# Side-chain substitutions in a minibinder against ATP synthase subunit delta

The target was ATP synthase subunit delta from Polyangiaceae.

Target sequence: MSYDAIGRRYARAIFELGKEEGRASAIADQIASFAETYDSSEELKIILENPLVDEAARLAIVGDIAARVGATGTADRALRLVTKQRRLRALPDIARHLRRQVDEDAKVVRAHVTTASAPSGGYLDRLKAQIEQSTGQKVVLTHTVDPSIIGGVITSIGDRVVDGSIRSRLLSFRDAARPSV

Starting binder sequence: RKKKREKQKLFIQAIKLKRRFYLRLSSAKKDPGSSPKQIRMYFIFFSAAKVLLKILRKNRDDDDDDDDD

A model of the two together, with the target as the first chain:
């Protein structure tokens, strides 16, 4: 079974429990924080995969990290289960699918903006508002400065990449093409 | 015997890992370009390395009774 398929299965179970508790978004945040922390250290991954590091040691290490990122309750129990099942390699996939399910349930769209330099005040707020108006959905906007990009602005909405000028034309064209129902 | 060499190698790796994250944490605290999130991540890794080393020291102490030099 692929890590993507494992990730979808775990994420579905975690999401259903989280929805019953009314804390699915918080649990998704906690799993994502753990997964980001885990994924950022290749040395930690290698140690946790070493067969000489037994289950008790793996659970102790994972438990310490979970406590420090604030993963509690269902998130903590899920991370312990993943550790017992030796599926820590699937954590990025679990976190991604869990975030996707939470966003779909809450009708949220994620957008990421990459600029060549720091944007002027209010630019990101205006861009967020434009995307929200265009899509009819709530937008979570994140931003990175990358001086190496050509053309000054790259925007990702969901899985799609839109530059600034193409984005403006796309949104304008989309509004003009929308059915008047 | 082979298992004992591999356990000793893991123990040395854990010591090096703890030291590496400690140095990264110390450097990041002094660097005004380091984000609070990066500092927190290095602290978390330093803590995790300490947990690992504590467990491996306990295992090493149990094995010392069988050691002949």
């Amino acid at each position: 079974m692929s890590y993507d398929a494992i990730g979808r299965r775990y994420a579905r179970a975690i999401f259903e429990l989280g929805k019953e508790e009314g804390r699915a978004s918080a649990i998704a945040d906690q799993i994502a924080s753990f997964a980001e922390t885990y994924d950022s250290s290749e040395e930690l991954k290698i140690i946790l995969e070493n067969p000489l590091v037994d289950e008790a040691a793996r659970l102790a290490i994972v438990g310490d990290i979970a406590a420090r990122v604030g993963a509690t309750g269902t998130a903590d129990r899920a991370l312990r289960l993943v550790t017992k099942q030796r599926r820590l390699r699937a954590l990025p996939d679990i976190a991604r699918h869990l975030r996707r399910q939470v966003d779909e349930d809450a009708k949220v769209v994620r957008a990421h903006v990459t600029t060549a330099s720091a944007p002027s005040g209010g630019y990101l707020d205006r861009l967020k508002a434009q995307i929200e108006q265009s899509t009819g959905q709530k937008v979570v906007l994140t931003h990175t400065v990358d001086p190496s990009i050509i053309g000054g602005v790259i925007t990702s909405i969901g899985d799609r990449v839109v530059d600034g000028s193409i984005r403006s034309r796309l949104l304008s064209f989309r509004d003009a093409a929308r059915p008047s129902v | 015997r082979k298992k004992k060499r591999e356990k000793q190698k893991l123990f040395i790796q854990a010591i090096k890992l703890k030291r590496r994250f400690y140095l990264r944490l110390s450097s990041a605290k002094k660097d005004p370009g380091s984000s609070p999130k990066q500092i927190r991540m290095y602290f978390i890794f330093f803590s995790a390395a300490k947990v690992l080393l504590k467990i491996l020291r306990k295992n090493r102490d149990d094995d010392d009774d069988d050691d002949d030099d």

All structures and binding outcomes described here were predicted by computation, and none was measured in an experiment.

## 1. Mutant Q13R

When Q13R was introduced, the predicted result was a large loss of binding relative to the starting sequence, which served as the first working design. Binder Gln13, in the first helix, had only grazed target Ile47. With arginine there, the binder could not be placed reliably on the target, so no new contacts could be read. A longer, charged side chain may have been hard to accommodate beside a nonpolar isoleucine. The substitution was dropped.

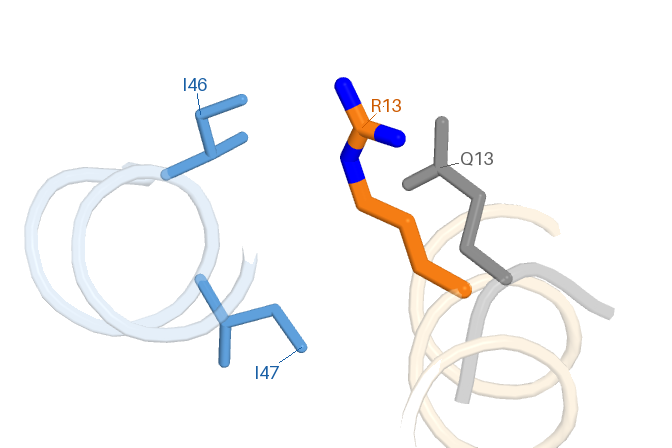
Q13R is shown near target Ile46 and Ile47, with the old side chain in gray, the new one in orange and the target's residues in blue. Here and below, any dashes link polar atoms that lie close in one sampled model; the text goes by what most predictions agree on, which may be fewer bonds.

## 2. Mutant R40L

Predicted binding by the R40L mutant fell far short of that of the working design. Binder Arg40, in the second helix, had made a hydrogen bond to the backbone of target Arg68. A leucine side chain cannot form hydrogen bonds, and the mutant had no dependable bound arrangement. Losing this polar anchor was a plausible cause, and Arg40 stayed.

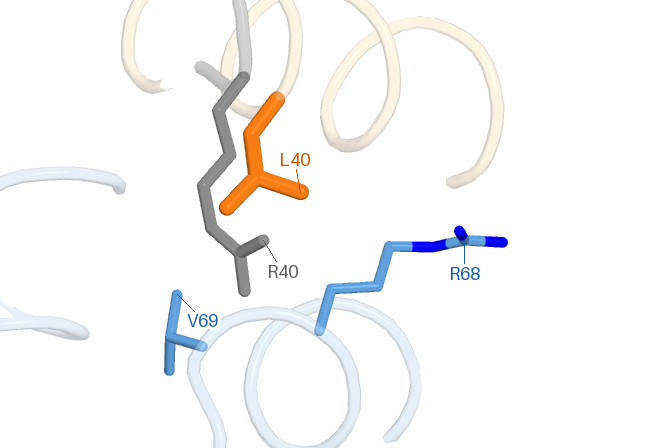
R40L is shown with target Arg68 and Val69.

## 3. Mutant L10Y

With the working design as the baseline, L10Y sharply lowered the computed affinity. Binder Leu10, in the first helix, had rested against Leu52 and Val53 in a target loop. With tyrosine, the position of the binder became uncertain. A rigid ring tipped with a hydroxyl was probably too bulky or too polar for a spot that suited a branched aliphatic side chain. Leucine was retained.

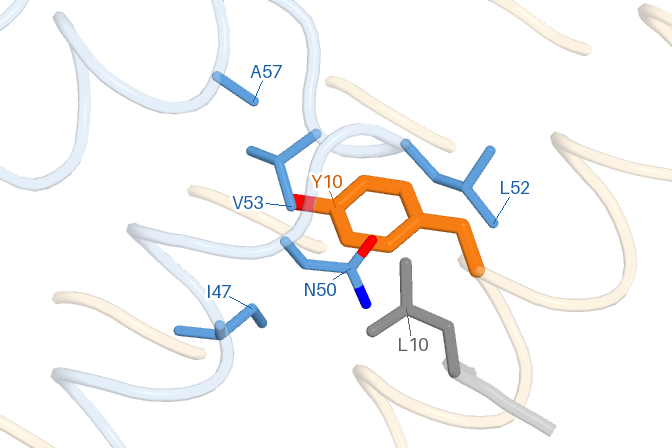
L10Y is shown among target Ile47, Asn50, Leu52, Val53 and Ala57.

## 4. Mutant R40I

Carrying R40I, the binder was expected to underperform the working design by a wide margin. Like leucine, isoleucine could not reproduce the hydrogen bond from binder Arg40 to the backbone of target Arg68, and again no credible complex emerged. Two differently branched hydrophobic residues had now given the same result, suggesting that the position needed arginine's reach or its ability to donate hydrogen bonds. R40I was set aside.

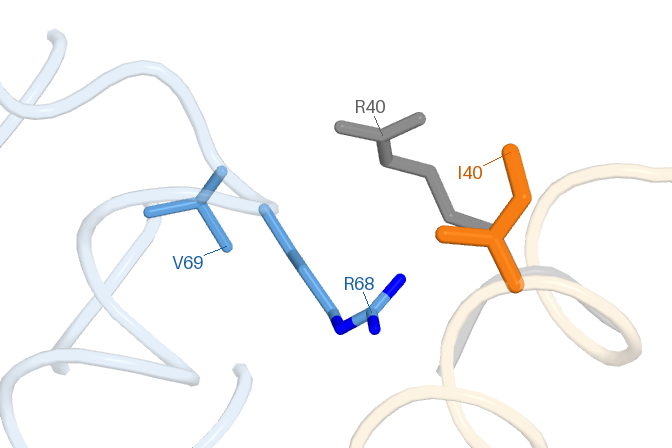
R40I is shown with target Arg68 and Val69.

## 5. Mutant K7L

With K7L, the modelled binder appeared to hold the target about as tightly as the working design did. Binder Lys7, in the first helix, had lain against target Leu52, and Leu7 did the same. Lysine carries its charge at the end of a hydrocarbon stem, so either residue could offer a nonpolar surface, which may explain the tie. The working design kept Lys7.

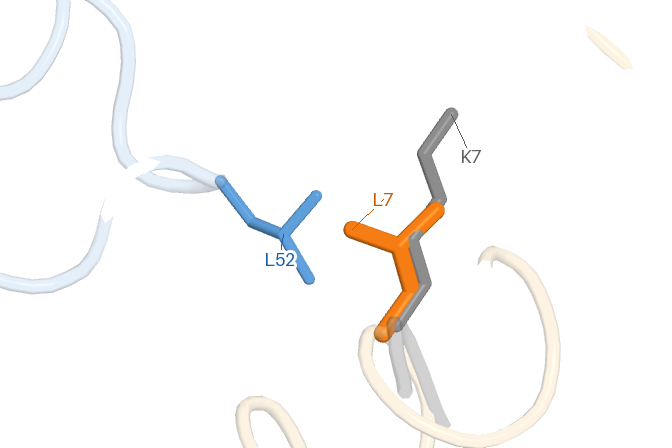
K7L is shown beside target Leu52.

## 6. Mutant I44V/S47F

When I44V and S47F were introduced together, the predicted verdict was severe impairment. Both positions lay in the binder's second helix. Ile44 had pressed against target Ile65 and Arg68, while Ser47 had touched Arg68 and formed hydrogen bonds with it and with target Asp64.

The mutant yielded no trustworthy placement. Valine shortened a hydrophobic side chain, and phenylalanine replaced a small hydroxyl with a large ring, but their effects could not be separated. Neither substitution was carried forward.

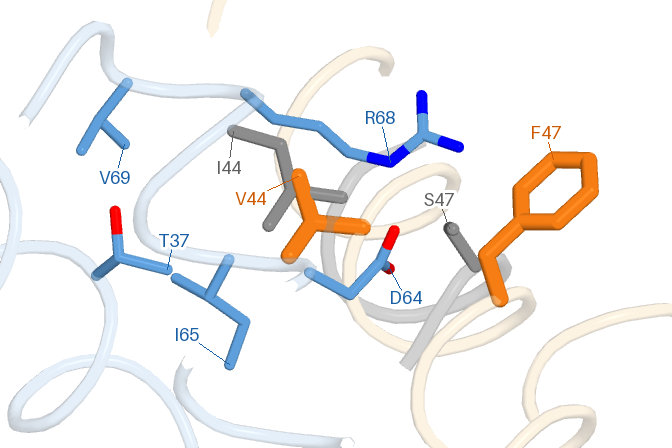
I44V/S47F is shown with target Thr37, Asp64, Ile65, Arg68 and Val69.

## 7. Mutant R40L/L52K

Computed binding by the R40L/L52K mutant trailed far behind that of the working design. Besides removing the Arg40 hydrogen bond, this pair put a charge at binder position 52, where leucine had nestled against target Ile47 and Ile61. The bound arrangement could not be determined with confidence.

Burying lysine between isoleucines would generally be costly. However, R40L had already caused a large loss alone, so this mutant revealed little about L52K itself. Both substitutions were discarded.

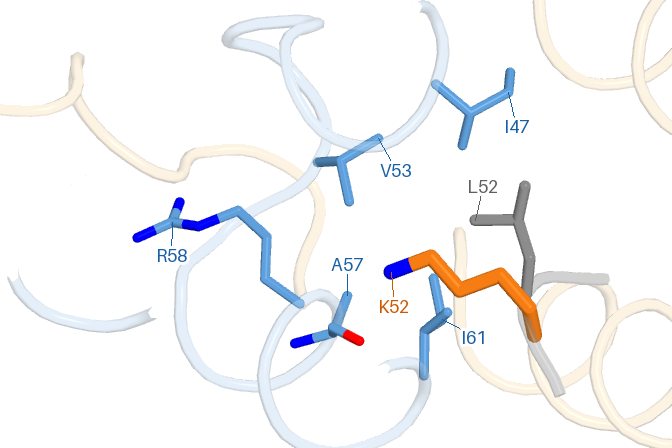
L52K is shown with the mutant laid onto the earlier design's pose, near target Ile47, Val53, Ala57, Arg58 and Ile61.

## 8. Mutant K3Y/V51K

Taking the working design as the baseline, K3Y/V51K greatly raised the predicted affinity. In the binder's first helix, Lys3 had made only glancing contact with target Leu52, whereas Tyr3 settled against it. In the second helix, Lys51 kept the target neighbours of Val51: Ala60, Ile61 and Asp64. The tyrosine ring offered a broad surface to the loop leucine. The lysine stem could preserve nonpolar contact while bringing a positive charge near Asp64, although no salt bridge was seen there.

Other contacts shifted too. Binder Leu10 gained target Asn50, and binder Leu17 gained target Leu44 and Ile47. Meanwhile, binder Arg24 lost its salt bridge to target Glu43, and binder Phe45 lost contact with target Ser40. Closer seating of the first helix may have contributed, but neither substitution could be credited alone. The pair was carried forward in the new working design.

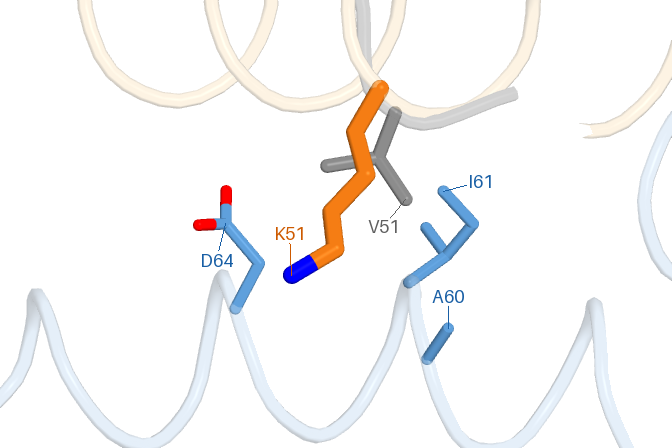
V51K is shown with target Ala60, Ile61 and Asp64.

## 9. Mutant L17M/F43A

With L17M/F43A included, the binder was predicted to underperform the working design. Binder Leu17, in the first helix, had touched target Glu43, Leu44 and Ile47, and methionine kept the first two but lost Ile47. Binder Phe43, in the second helix, had leaned on target Arg68, whereas alanine made no lasting contact.

Binder Phe45 regained target Ser40, but the Arg40 hydrogen bond disappeared, as did the contact between binder Lys51 and target Ile61. Thinner packing along both helices could explain the decline, though the share of each substitution was unknown. Neither was kept.

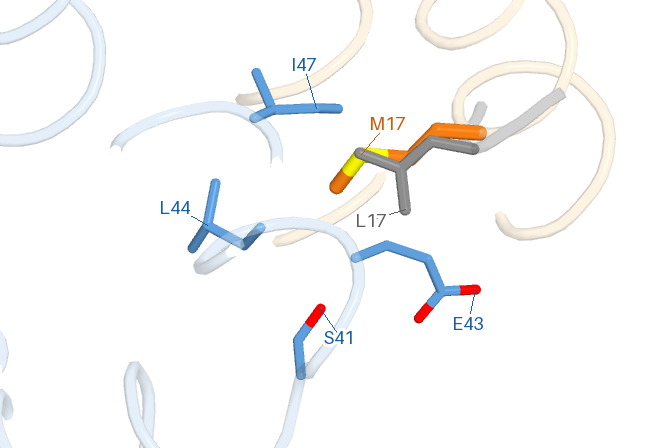
L17M is shown with target Ser41, Glu43, Leu44 and Ile47.

## 10. Mutant F45L

With F45L, the modelled binder appeared to grip the target much more tightly than the working design did. Binder Phe45, in the second helix, had contacted target Thr37, Ser41 and Leu44, while leucine retained only Thr37. Binder Ser47 also lost its hydrogen bonds to target Asp64 and Arg68.

These losses did not explain the gain. One possibility was that the ring had crowded this part of the target and the smaller leucine let the helices settle more comfortably. F45L joined K3Y/V51K in the working design.

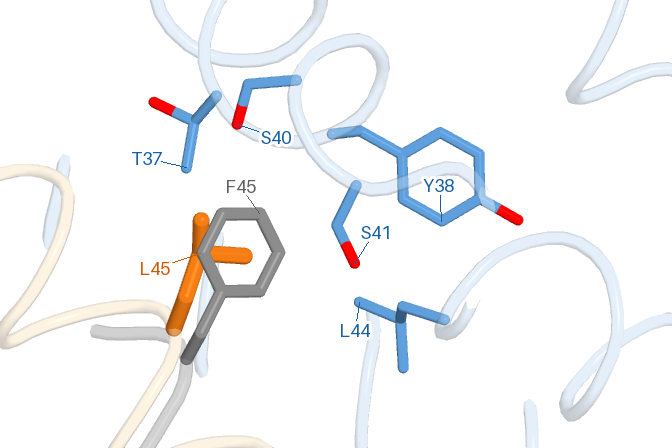
F45L is shown with target Thr37, Tyr38, Ser40, Ser41 and Leu44.

## 11. Mutant A14D

When A14D was introduced, binding was predicted to suffer heavily. Binder Ala14, in the first helix, had just brushed target Ile47, and the aspartate mutant had no well-defined position on the target. A carboxylate pays a high price for leaving water to sit by a hydrophobic residue, and aspartate also supports helices less well than alanine. Either effect could have mattered, and Ala14 remained.

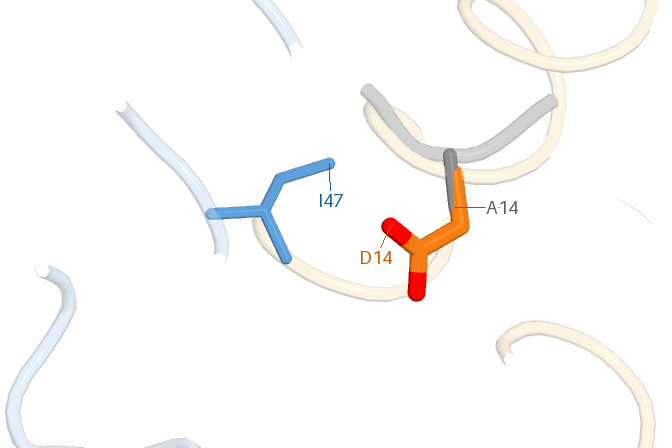
A14D is shown beside target Ile47.

## 12. Mutant K37R/I44N

Predicted binding by the K37R/I44N mutant trailed that of the working design. In the binder's second helix, Arg37 preserved the salt bridge that Lys37 had made with target Glu36. Binder Ile44 had by now been touching target Thr37, Ile65 and Arg68, but asparagine held only Arg68. The Arg40 hydrogen bond and the contact between binder Lys51 and target Ala60 were also lost.

The contacts pointed toward the polar asparagine as the likelier cause, although neither substitution was tested alone. The working design was left unchanged.

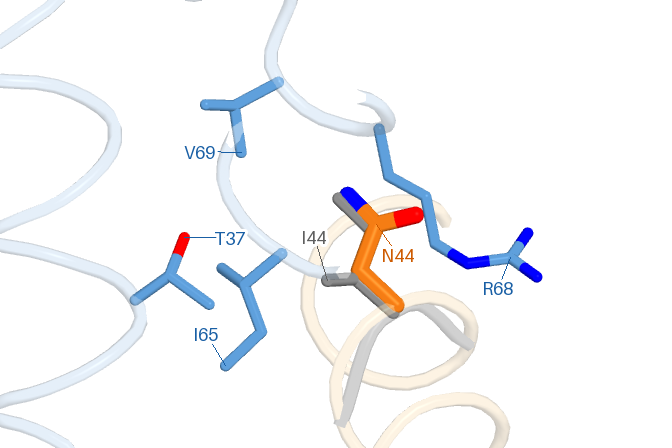
I44N is shown with target Thr37, Ile65, Arg68 and Val69.

## 13. Mutant D68A

Against the working design, D68A kept the computed affinity near baseline. Binder Asp68 lay in the acidic tail beyond the helices, and neither it nor alanine made persistent contact with the target. Removing one charge away from the interface apparently mattered little, and the substitution was not adopted.

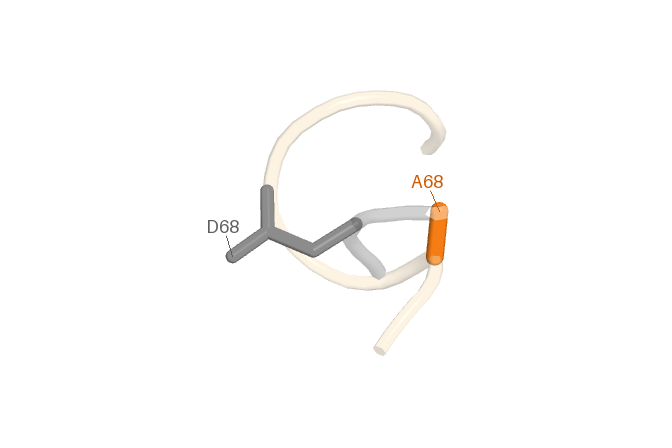
D68A is shown with no target residue close enough to be drawn.

## 14. Mutant K16R

With K16R in place, the binder was expected to track the working design closely. Binder Lys16, in the first helix, had made no stable contact with the target, and arginine only skimmed target Glu43. The exchange conserved the positive charge and produced no salt bridge, consistent with a position at the margin of the interface. Lys16 stayed.

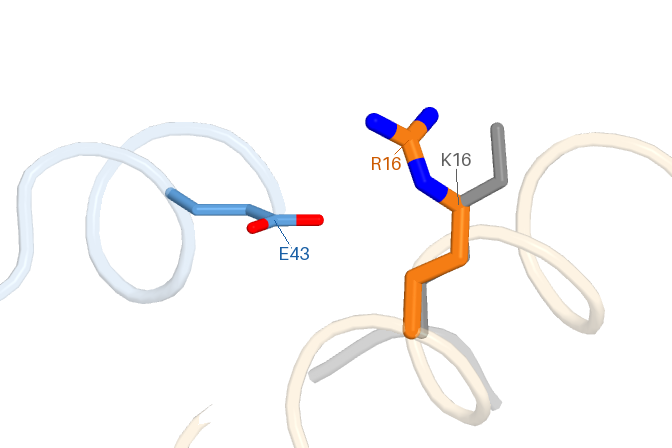
K16R is shown near target Glu43.

## 15. Mutant S47F

With S47F, the modelled binder appeared to bind about as tightly as the working design. Binder Ser47 had already lost its hydrogen bonds with the arrival of F45L, and phenylalanine simply maintained the remaining contact with target Arg68.

This tolerance might suggest that I44V had driven the loss in mutant 6. However, Ser47 had still been hydrogen bonded in that earlier background, so the question stayed open. S47F was not carried forward.

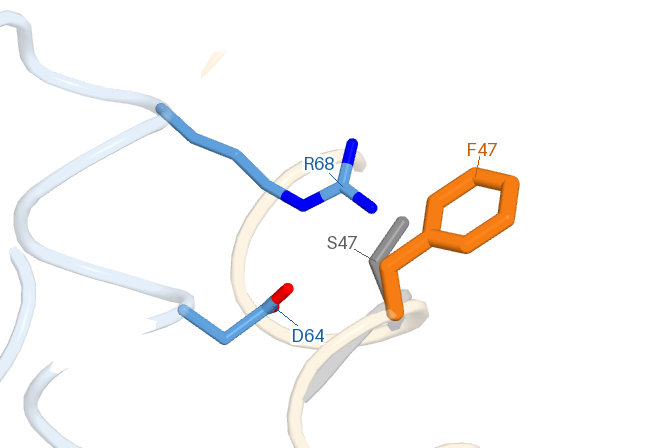
S47F is shown with target Asp64 and Arg68.

## The final design and what the predictions favored

The best design overall carried K3Y/F45L/V51K. It was predicted to bind far better than the starting sequence, with a confidently modelled interface.

Final binder sequence: RKYKREKQKLFIQAIKLKRRFYLRLSSAKKDPGSSPKQIRMYFILFSAAKKLLKILRKNRDDDDDDDDD

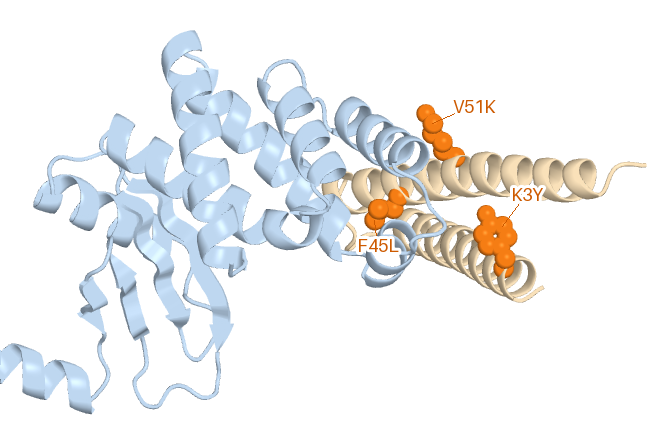
The whole final complex is shown with the target in pale blue, the binder in pale orange and the side chains that differ from the start as orange spheres.

The predictions favored a largely nonpolar face spread across both binder helices. On the first, Tyr3, Lys7 and Leu10 covered target Leu52, while Leu10, Gln13 and Leu17 gathered around target Ile47. Position 7 accepted lysine or leucine, but position 10 preferred leucine to tyrosine. Charged substitutions at positions 13 and 14, beside target Ile47, were best avoided.

On the second helix, binder Ile44 and Ala48 met target Ile65, binder Leu52 met target Ile47 and Ile61, and binder Ile55 met target Ala57. These contacts suggested keeping those positions aliphatic, though none was varied alone. Binder position 45, facing target Thr37, clearly favored leucine over phenylalanine. Lys51 lay along target Ala60, Ile61 and Asp64, with its predicted benefit established only together with Tyr3.

Polar contacts bordered this face. Binder Arg20 and Lys37 formed salt bridges with target Glu43 and Glu36, respectively, and binder Arg40 bonded to the backbone of target Arg68. The predictions favored keeping that arginine rather than a hydrophobic replacement, while the substitutions tried alone at binder positions 16, 47 and 68 made little difference.